Biochemist: The target is a DUF1987 domain-containing protein from Bacteroidota.

Target sequence: MSDLKTSEKLVIEPTFTTPEIIFDPSNNRFFIGGNSYPENSLKFYSPVLAWLEQFVQRHTPRPEPLVLEVKLEYFNTSTAKVLLDLFRHFEALHEKGQPVQIRWVYLQEDTEMEDAGLDYQAAVKVPFELVPINDPEA

Starting minibinder: NRDYEERKEILLEYLKEFFDIDDEDDEELIDKLVDYFIDNFGDPDNEYLLRRLVIYLAIRLEEREESQ

This is the structural model for those sequences.
Amino acid sequence: MSDLKTSEKLVIEPTFTTPEIIFDPSNNRFFIGGNSYPENSLKFYSPVLAWLEQFVQRHTPRPEPLVLEVKLEYFNTSTAKVLLDLFRHFEALHEKGQPVQIRWVYLQEDTEMEDAGLDYQAAVKVPFELVPINDPEA
Amino acid sequence: NRDYEERKEILLEYLKEFFDIDDEDDEELIDKLVDYFIDNFGDPDNEYLLRRLVIYLAIRLEEREESQ
């Protein structure tokens, strides 16, 4: 029954080549971290995007900000296109009246991740904060 | 030169497959955007630049669709 989907969260455990993903609306936690170079990015990300589509359609805006934390150490070219699609879903939440922020967390010496963050920041129409860190555990 | 044009044609075929492009207007747009990218950022002969090119193209292709 579709009623079971209103209490569900999406949790994907990390592997060496695929990220940890936690989309947990009940605890207001939205997180992607680790490495992303799946052999088939569409196959890995299709259920993530499908989950987000349903979430956007059924979500009732709340005053508490919804913050997506992206803490990727590396991502490949196919992930790059998928990340834009993913961010567009969070934009759609914002267009419905949900306060949304995206945090792009990266090691401060990683200029390639910084450049990627700047590229997305220029194109994504919600608050998008670049968060340099010194310690990957921070 | 001819070696450059051959490498660009291979890149364009890859990008058309990657973005699932089968419209002549979008093919022309990608061709022009790739030229612009190479002129300003360099030949995407490494994963970092190719990744940047893909982000750039994804954004510009969306803008074209929204304006139609």
């Amino acid at each position: 029954m579709s009623d079971l989907k209103t209490s569900e969260k999406l949790v994907i455990e990390p592997t060496f080549t695929t990220p940890e993903i936690i989309f947990d609306p009940s605890n207001n936690r939205f997180f992607i971290g680790g490495n992303s170079y799946p052999e088939n990015s569409l196959k890995f990300y299709s259920p993530v995007l499908a989950w987000l589509e349903q979430f956007v359609q059924r979500h009732t805006p709340r005053p508490e900000p919804l913050v997506l934390e992206v803490k990727l150490e590396y991502f490949n070219t196919s992930t790059a296109k998928v990340l834009l699609d993913l961010f567009r879903h969070f934009e759609a939440l914002h267009e419905k009246g949900q306060p949304v922020q995206i945090r792009w967390v990266y090691l401060q010496e990683d200029t390639e991740m910084e450049d990627a963050g700047l590229d997305y920041q220029a194109a994504v129409k919600v608050p998008f904060e670049l968060v340099p860190i010194n310690d990957p555990e921070a | 030169n001819r070696d450059y044009e051959e490498r660009k044609e291979i890149l364009l075929e890859y990008l058309k497959e990657f973005f699932d492009i089968d419209d002549e207007d979008d093919e022309e747009l990608i061709d022009k955007l790739v030229d612009y990218f190479i002129d300003n950022f360099g030949d995407p002969d490494n994963e970092y630049l190719l990744r940047r090119l893909v982000i750039y193209l994804a954004i510009r292709l969306e803008e074209r669709e929204e304006s139609q």

Structural biologist: The structures, and whether each mutation strengthens, weakens or preserves binding, are computed rather than measured.

Biochemist: In the first round, does E47S+L50H reduce the binder's affinity?

Structural biologist: Yes, predicted affinity falls sharply, so the starting design remains the running best. In binder helix 3, E47 hydrogen-bonds to target T77 and L50 rests against it. Both replacements only graze that threonine, and binder Y48 also loses its hold on target D115.

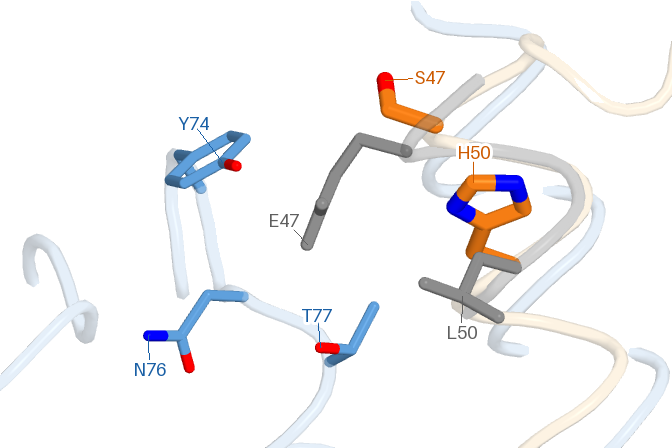
E47S+L50H near target Y74, N76 and T77, with old side chains gray, new ones orange and target residues blue. In every panel, a dashed line is a polar contact in that particular model; a bond that most other predictions lack is treated as absent in the text.

Biochemist: Would R51K+I55V be expected to raise or lower binding?

Structural biologist: Raise it, most likely, and both mutations carry forward. Lysine keeps arginine's hydrogen bond to the target's F75 backbone, loses the one to E112, and adds packing against N76, T77 and A80. Valine gives up target A80 but keeps Y120. The smaller pair may fit better together.

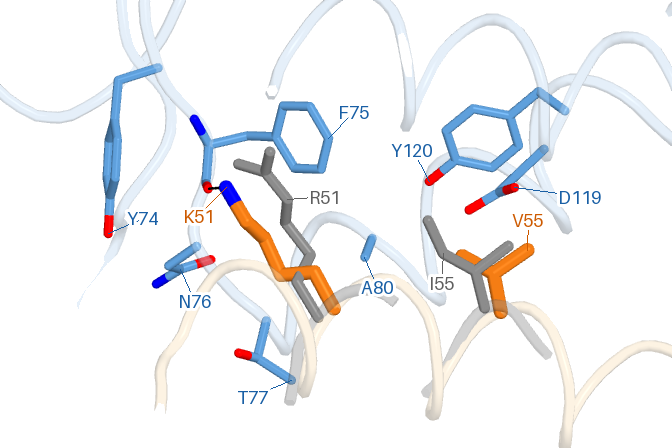
R51K+I55V near target F75, N76, T77, A80 and Y120.

Biochemist: Is binding better after E47A+Y48F, or not?

Structural biologist: It's predicted to be far worse, so both are dropped. In the running best, E47 hydrogen-bonds to target Y74, which alanine's side chain cannot do. F48 still lies against target E112 and D115 but lacks the hydroxyl that bonds to D115. Either loss could be responsible.

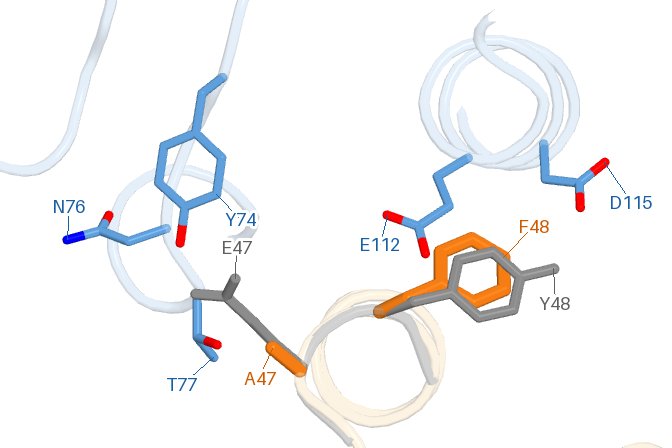
E47A+Y48F near target Y74, T77, E112 and D115.

Biochemist: Does D26K+P44R+S67A reduce affinity?

Structural biologist: No, modelled affinity rises greatly, making this the running best. In a binder loop, P44 has no stable target contact, whereas arginine forms a salt bridge with target D115. Positive charge beside that acidic patch plausibly helps. Binder positions 26 and 67 make no lasting contact before or after, but their contribution can't be separated out.

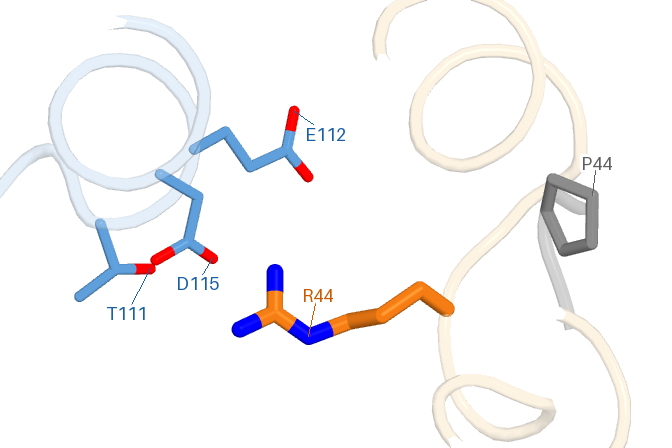
P44R near target T111, E112 and D115, with the old binder laid onto the new pose.

Biochemist: Relative to the running best, should K51V+V54W+E62D raise or lower binding?

Structural biologist: Lower it greatly, by prediction, and none is kept. Beforehand, K51 bonds to the target's F75 backbone, V54 sits against target A80 and K81, and E62 pairs with target R88. The variant can't be placed reliably, so I can only suspect that tryptophan crowds the interface while the shortened side chains miss their partners.

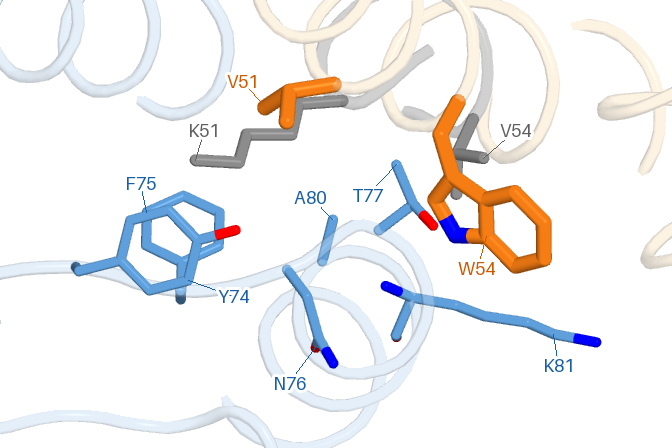
K51V+V54W near target F75, N76, A80 and K81.

Biochemist: Is binding better after F18L+Y56N?

Structural biologist: Not better; it's predicted to be about unchanged, and the running best stands. In helix 1, leucine keeps phenylalanine's contact with target K81 but loses S78. Asparagine loses tyrosine's hydrogen bond and packing with target D119. Binder R44's bridge to target D115 also disappears, so the contacts don't explain this tolerance.

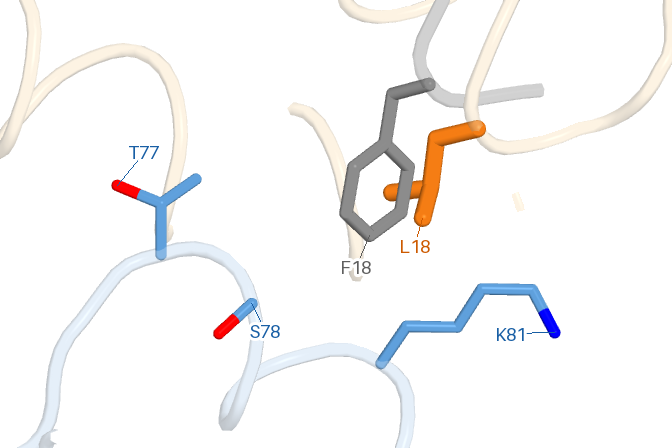
F18L near target T77, S78 and K81.

Biochemist: Does I10Y+D25A+L29I+I59V weaken binding?

Structural biologist: No, computed affinity increases, and all four join the running best. Binder positions 10, 25 and 29 have no persistent target contact either way. I59 leans on target A123, while valine merely brushes L84, R88 and A123. Nothing there explains the gain, which might arise within the binder's own fold.

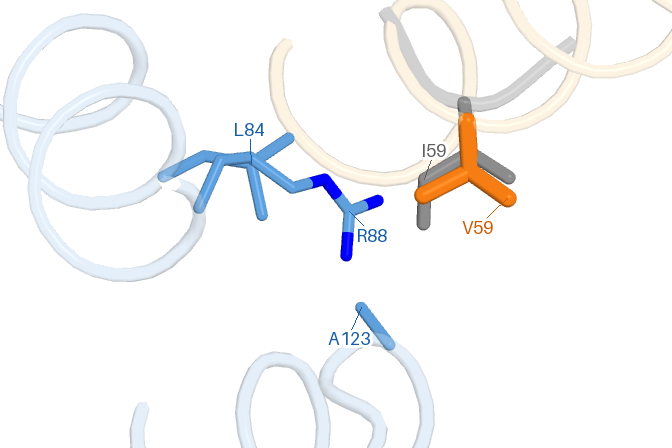
I59V near target L84, R88 and A123.

Biochemist: Would you expect F18L+Y56H to raise or lower binding?

Structural biologist: Neither; predicted binding stays similar, and the pair isn't kept. L18 again holds target K81 without S78. Histidine preserves the hydrogen bond to target D119 but not tyrosine's packing, and binder V55 now meets that aspartate, perhaps compensating.

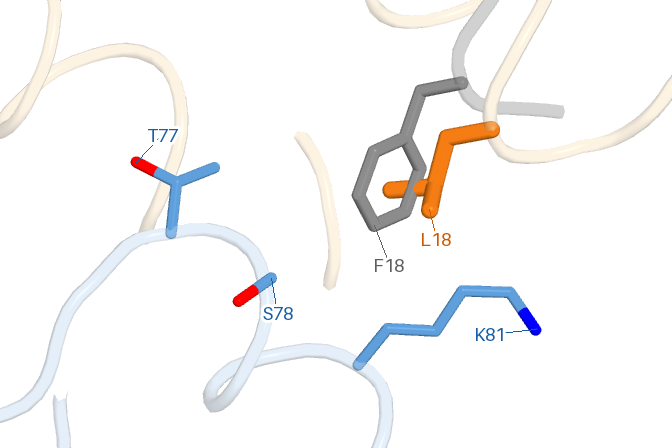
F18L beside target T77, S78 and K81.

Biochemist: Is binding better after F18W+F19D, or not?

Structural biologist: No, it's modelled as worse, so the running best stays. Both phenylalanines press against target K81. Tryptophan retains that contact, though not F18's with target S78, and aspartate makes no stable contact. I infer that covering the lysine's hydrocarbon stem is more useful here than offering an opposite charge.

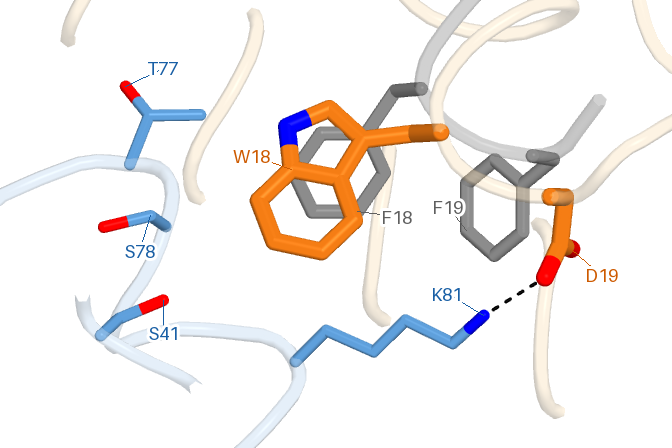
F18W+F19D near target S78 and K81.

Biochemist: Does V54A+Y56H reduce affinity?

Structural biologist: No, predicted affinity seems steady, though neither mutation is adopted. Alanine gives up valine's packing against target A80 and K81, while binder L50 settles against target T77. Histidine both bonds to and lies against target D119, as tyrosine does. Position 54 apparently needs little bulk.

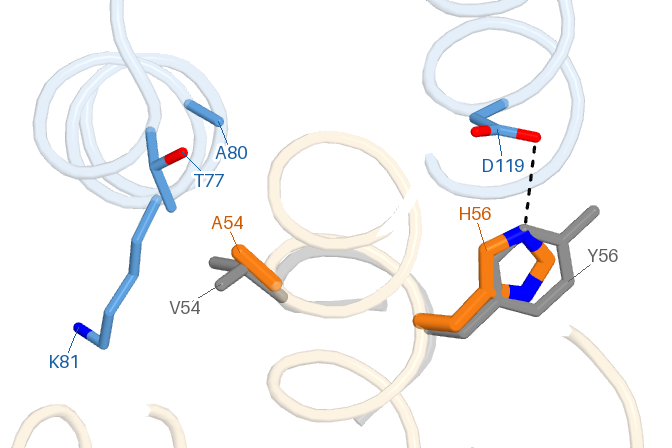
V54A+Y56H near target T77, A80, K81 and D119.

Biochemist: Should Y56N+R60L raise or lower binding?

Structural biologist: Neither is expected, so the running best holds. This time asparagine keeps the hydrogen bond to target D119, without the ring's packing. Binder position 60 has no regular target partner as arginine or leucine, which may explain its tolerance.

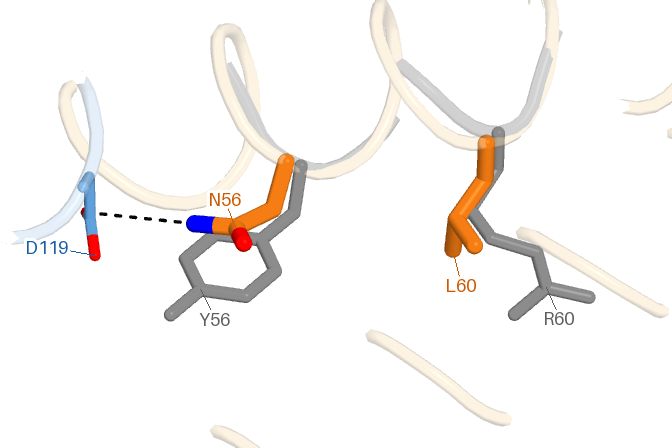
Y56N+R60L with target D119.

Biochemist: Is binding better after K51I+R52K+V59S?

Structural biologist: It's far worse in the prediction, and all are discarded. Isoleucine packs around target F75, but its side chain cannot make lysine's hydrogen bond to the backbone. K52 keeps the salt bridge to target D119 yet loses arginine's packing, and binder Y56 loses D119 altogether. S59 gains a hydrogen bond to target R88, apparently too little to compensate.

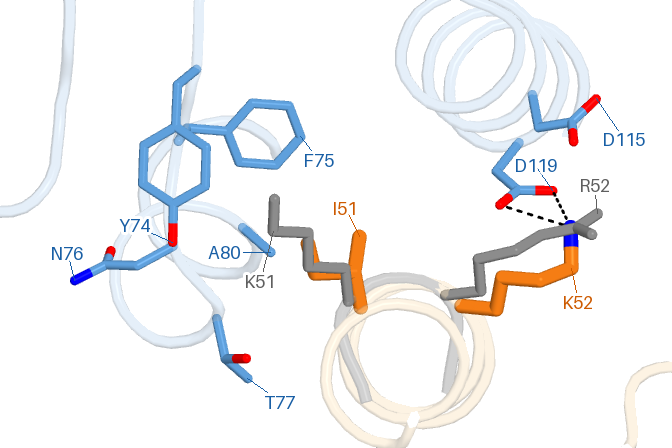
K51I+R52K near target F75, N76, D115 and D119.

Biochemist: Does F18L+A58G reduce affinity?

Structural biologist: No, computed affinity is about level, and the running best stays. Here leucine touches both target S78 and K81, like phenylalanine. Glycine loses alanine's contact with target K81, and binder R44's bridge to target D115 goes too, suggesting neither contact is essential.

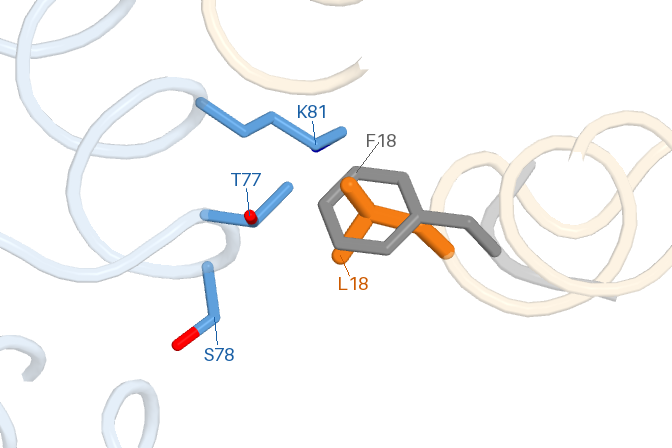
F18L with target T77, S78 and K81.

Biochemist: Would E47K+Y48L+L50I+V55G be expected to raise or lower binding?

Structural biologist: Lower it severely, most likely, so none carries forward. No dependable bound arrangement emerges. The mutations replace the side chains hydrogen-bonding to target Y74 and D115 and remove the one resting on Y120, whereas L50 only skims target T77 beforehand. Glycine may also loosen the helix.

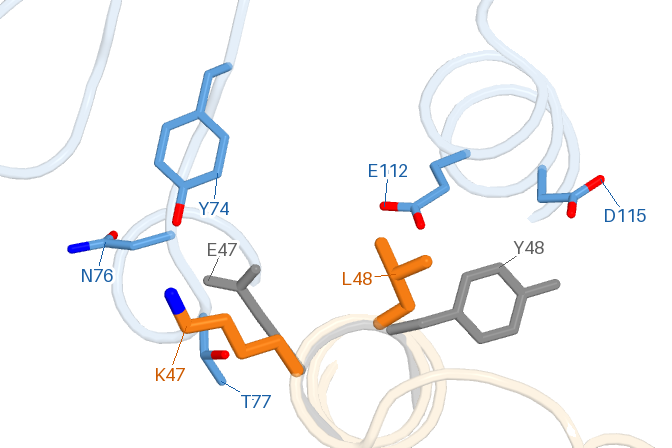
E47K+Y48L near target Y74, E112 and D115, with the variant laid onto the earlier design's pose.

Biochemist: Is binding better after V54A+Y56H+E66K, or not?

Structural biologist: Not better; it's predicted to be much the same, and the variant is set aside. A54 again sheds packing while H56 holds target D119. Binder position 66, previously without a partner, now puts a positive charge near target K125, with no evident penalty.

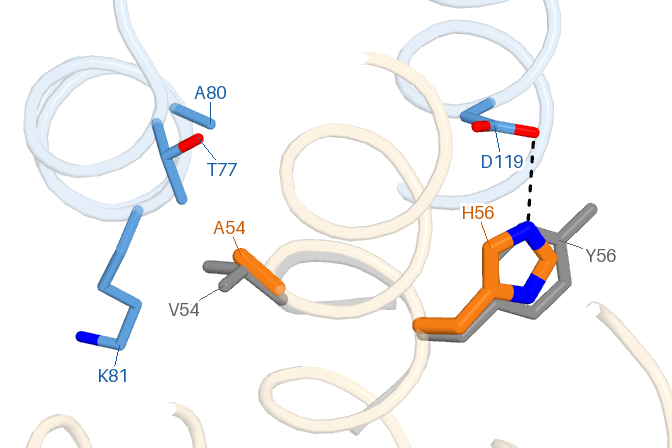
V54A+Y56H beside target A80, K81 and D119.

Biochemist: Does F18Y+E47F+L50A+V55A reduce affinity?

Structural biologist: Yes, modelled affinity drops steeply, leaving the running best in place. The binder's placement is too uncertain to read new contacts. Phenylalanine cannot reproduce E47's hydrogen bond to target Y74, and A55 may fall short of target Y120, but this round isolates no cause.

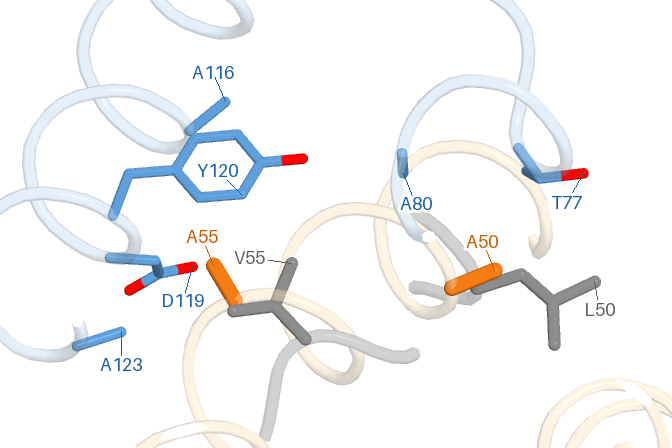
L50A+V55A near target T77, A80 and Y120.

Biochemist: Which design is best overall?

Structural biologist: The one from round seven, carrying I10Y+D25A+D26K+L29I+P44R+R51K+I55V+I59V+S67A. It has a confidently modelled interface and is predicted to bind far better than the start.

Final sequence: NRDYEERKEYLLEYLKEFFDIDDEAKEEIIDKLVDYFIDNFGDRDNEYLLKRLVVYLAVRLEEREEAQ

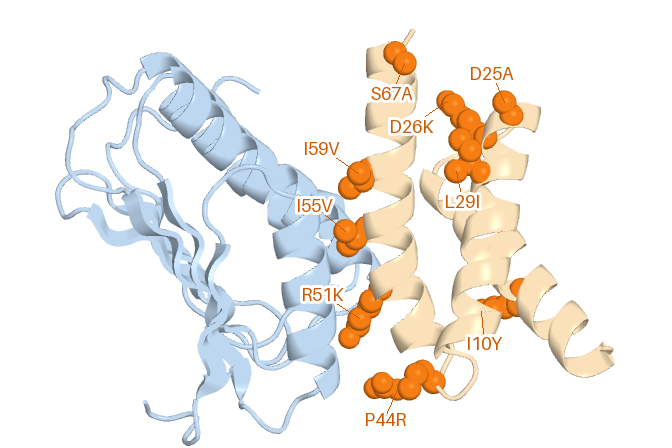
The final complex, with the target pale blue, the binder pale orange and side chains that differ from the start as orange spheres.

Biochemist: What does this target want from a binder?

Structural biologist: The predictions favor a helix 3 rich in well-placed polar groups: E47 bonding to target Y74, Y48 to target D115, and K51 to the target's F75 backbone. They also favor complementary charges, with R44 and R52 facing the target's acidic E112, D115 and D119, and E62 facing target R88. Hydrophobic support comes from V55 against target Y120, and F18 and F19 against target K81.

Smaller side chains are tolerated at binder positions 18, 54, 56 and 58, without predicted gain. The predictions discourage removing the hydrogen-bonding groups at 47, 48 or 51, putting aspartate at 19 or tryptophan at 54, and shrinking 55 below valine. Each warning comes from combined mutations, so the blame on any single position remains an inference.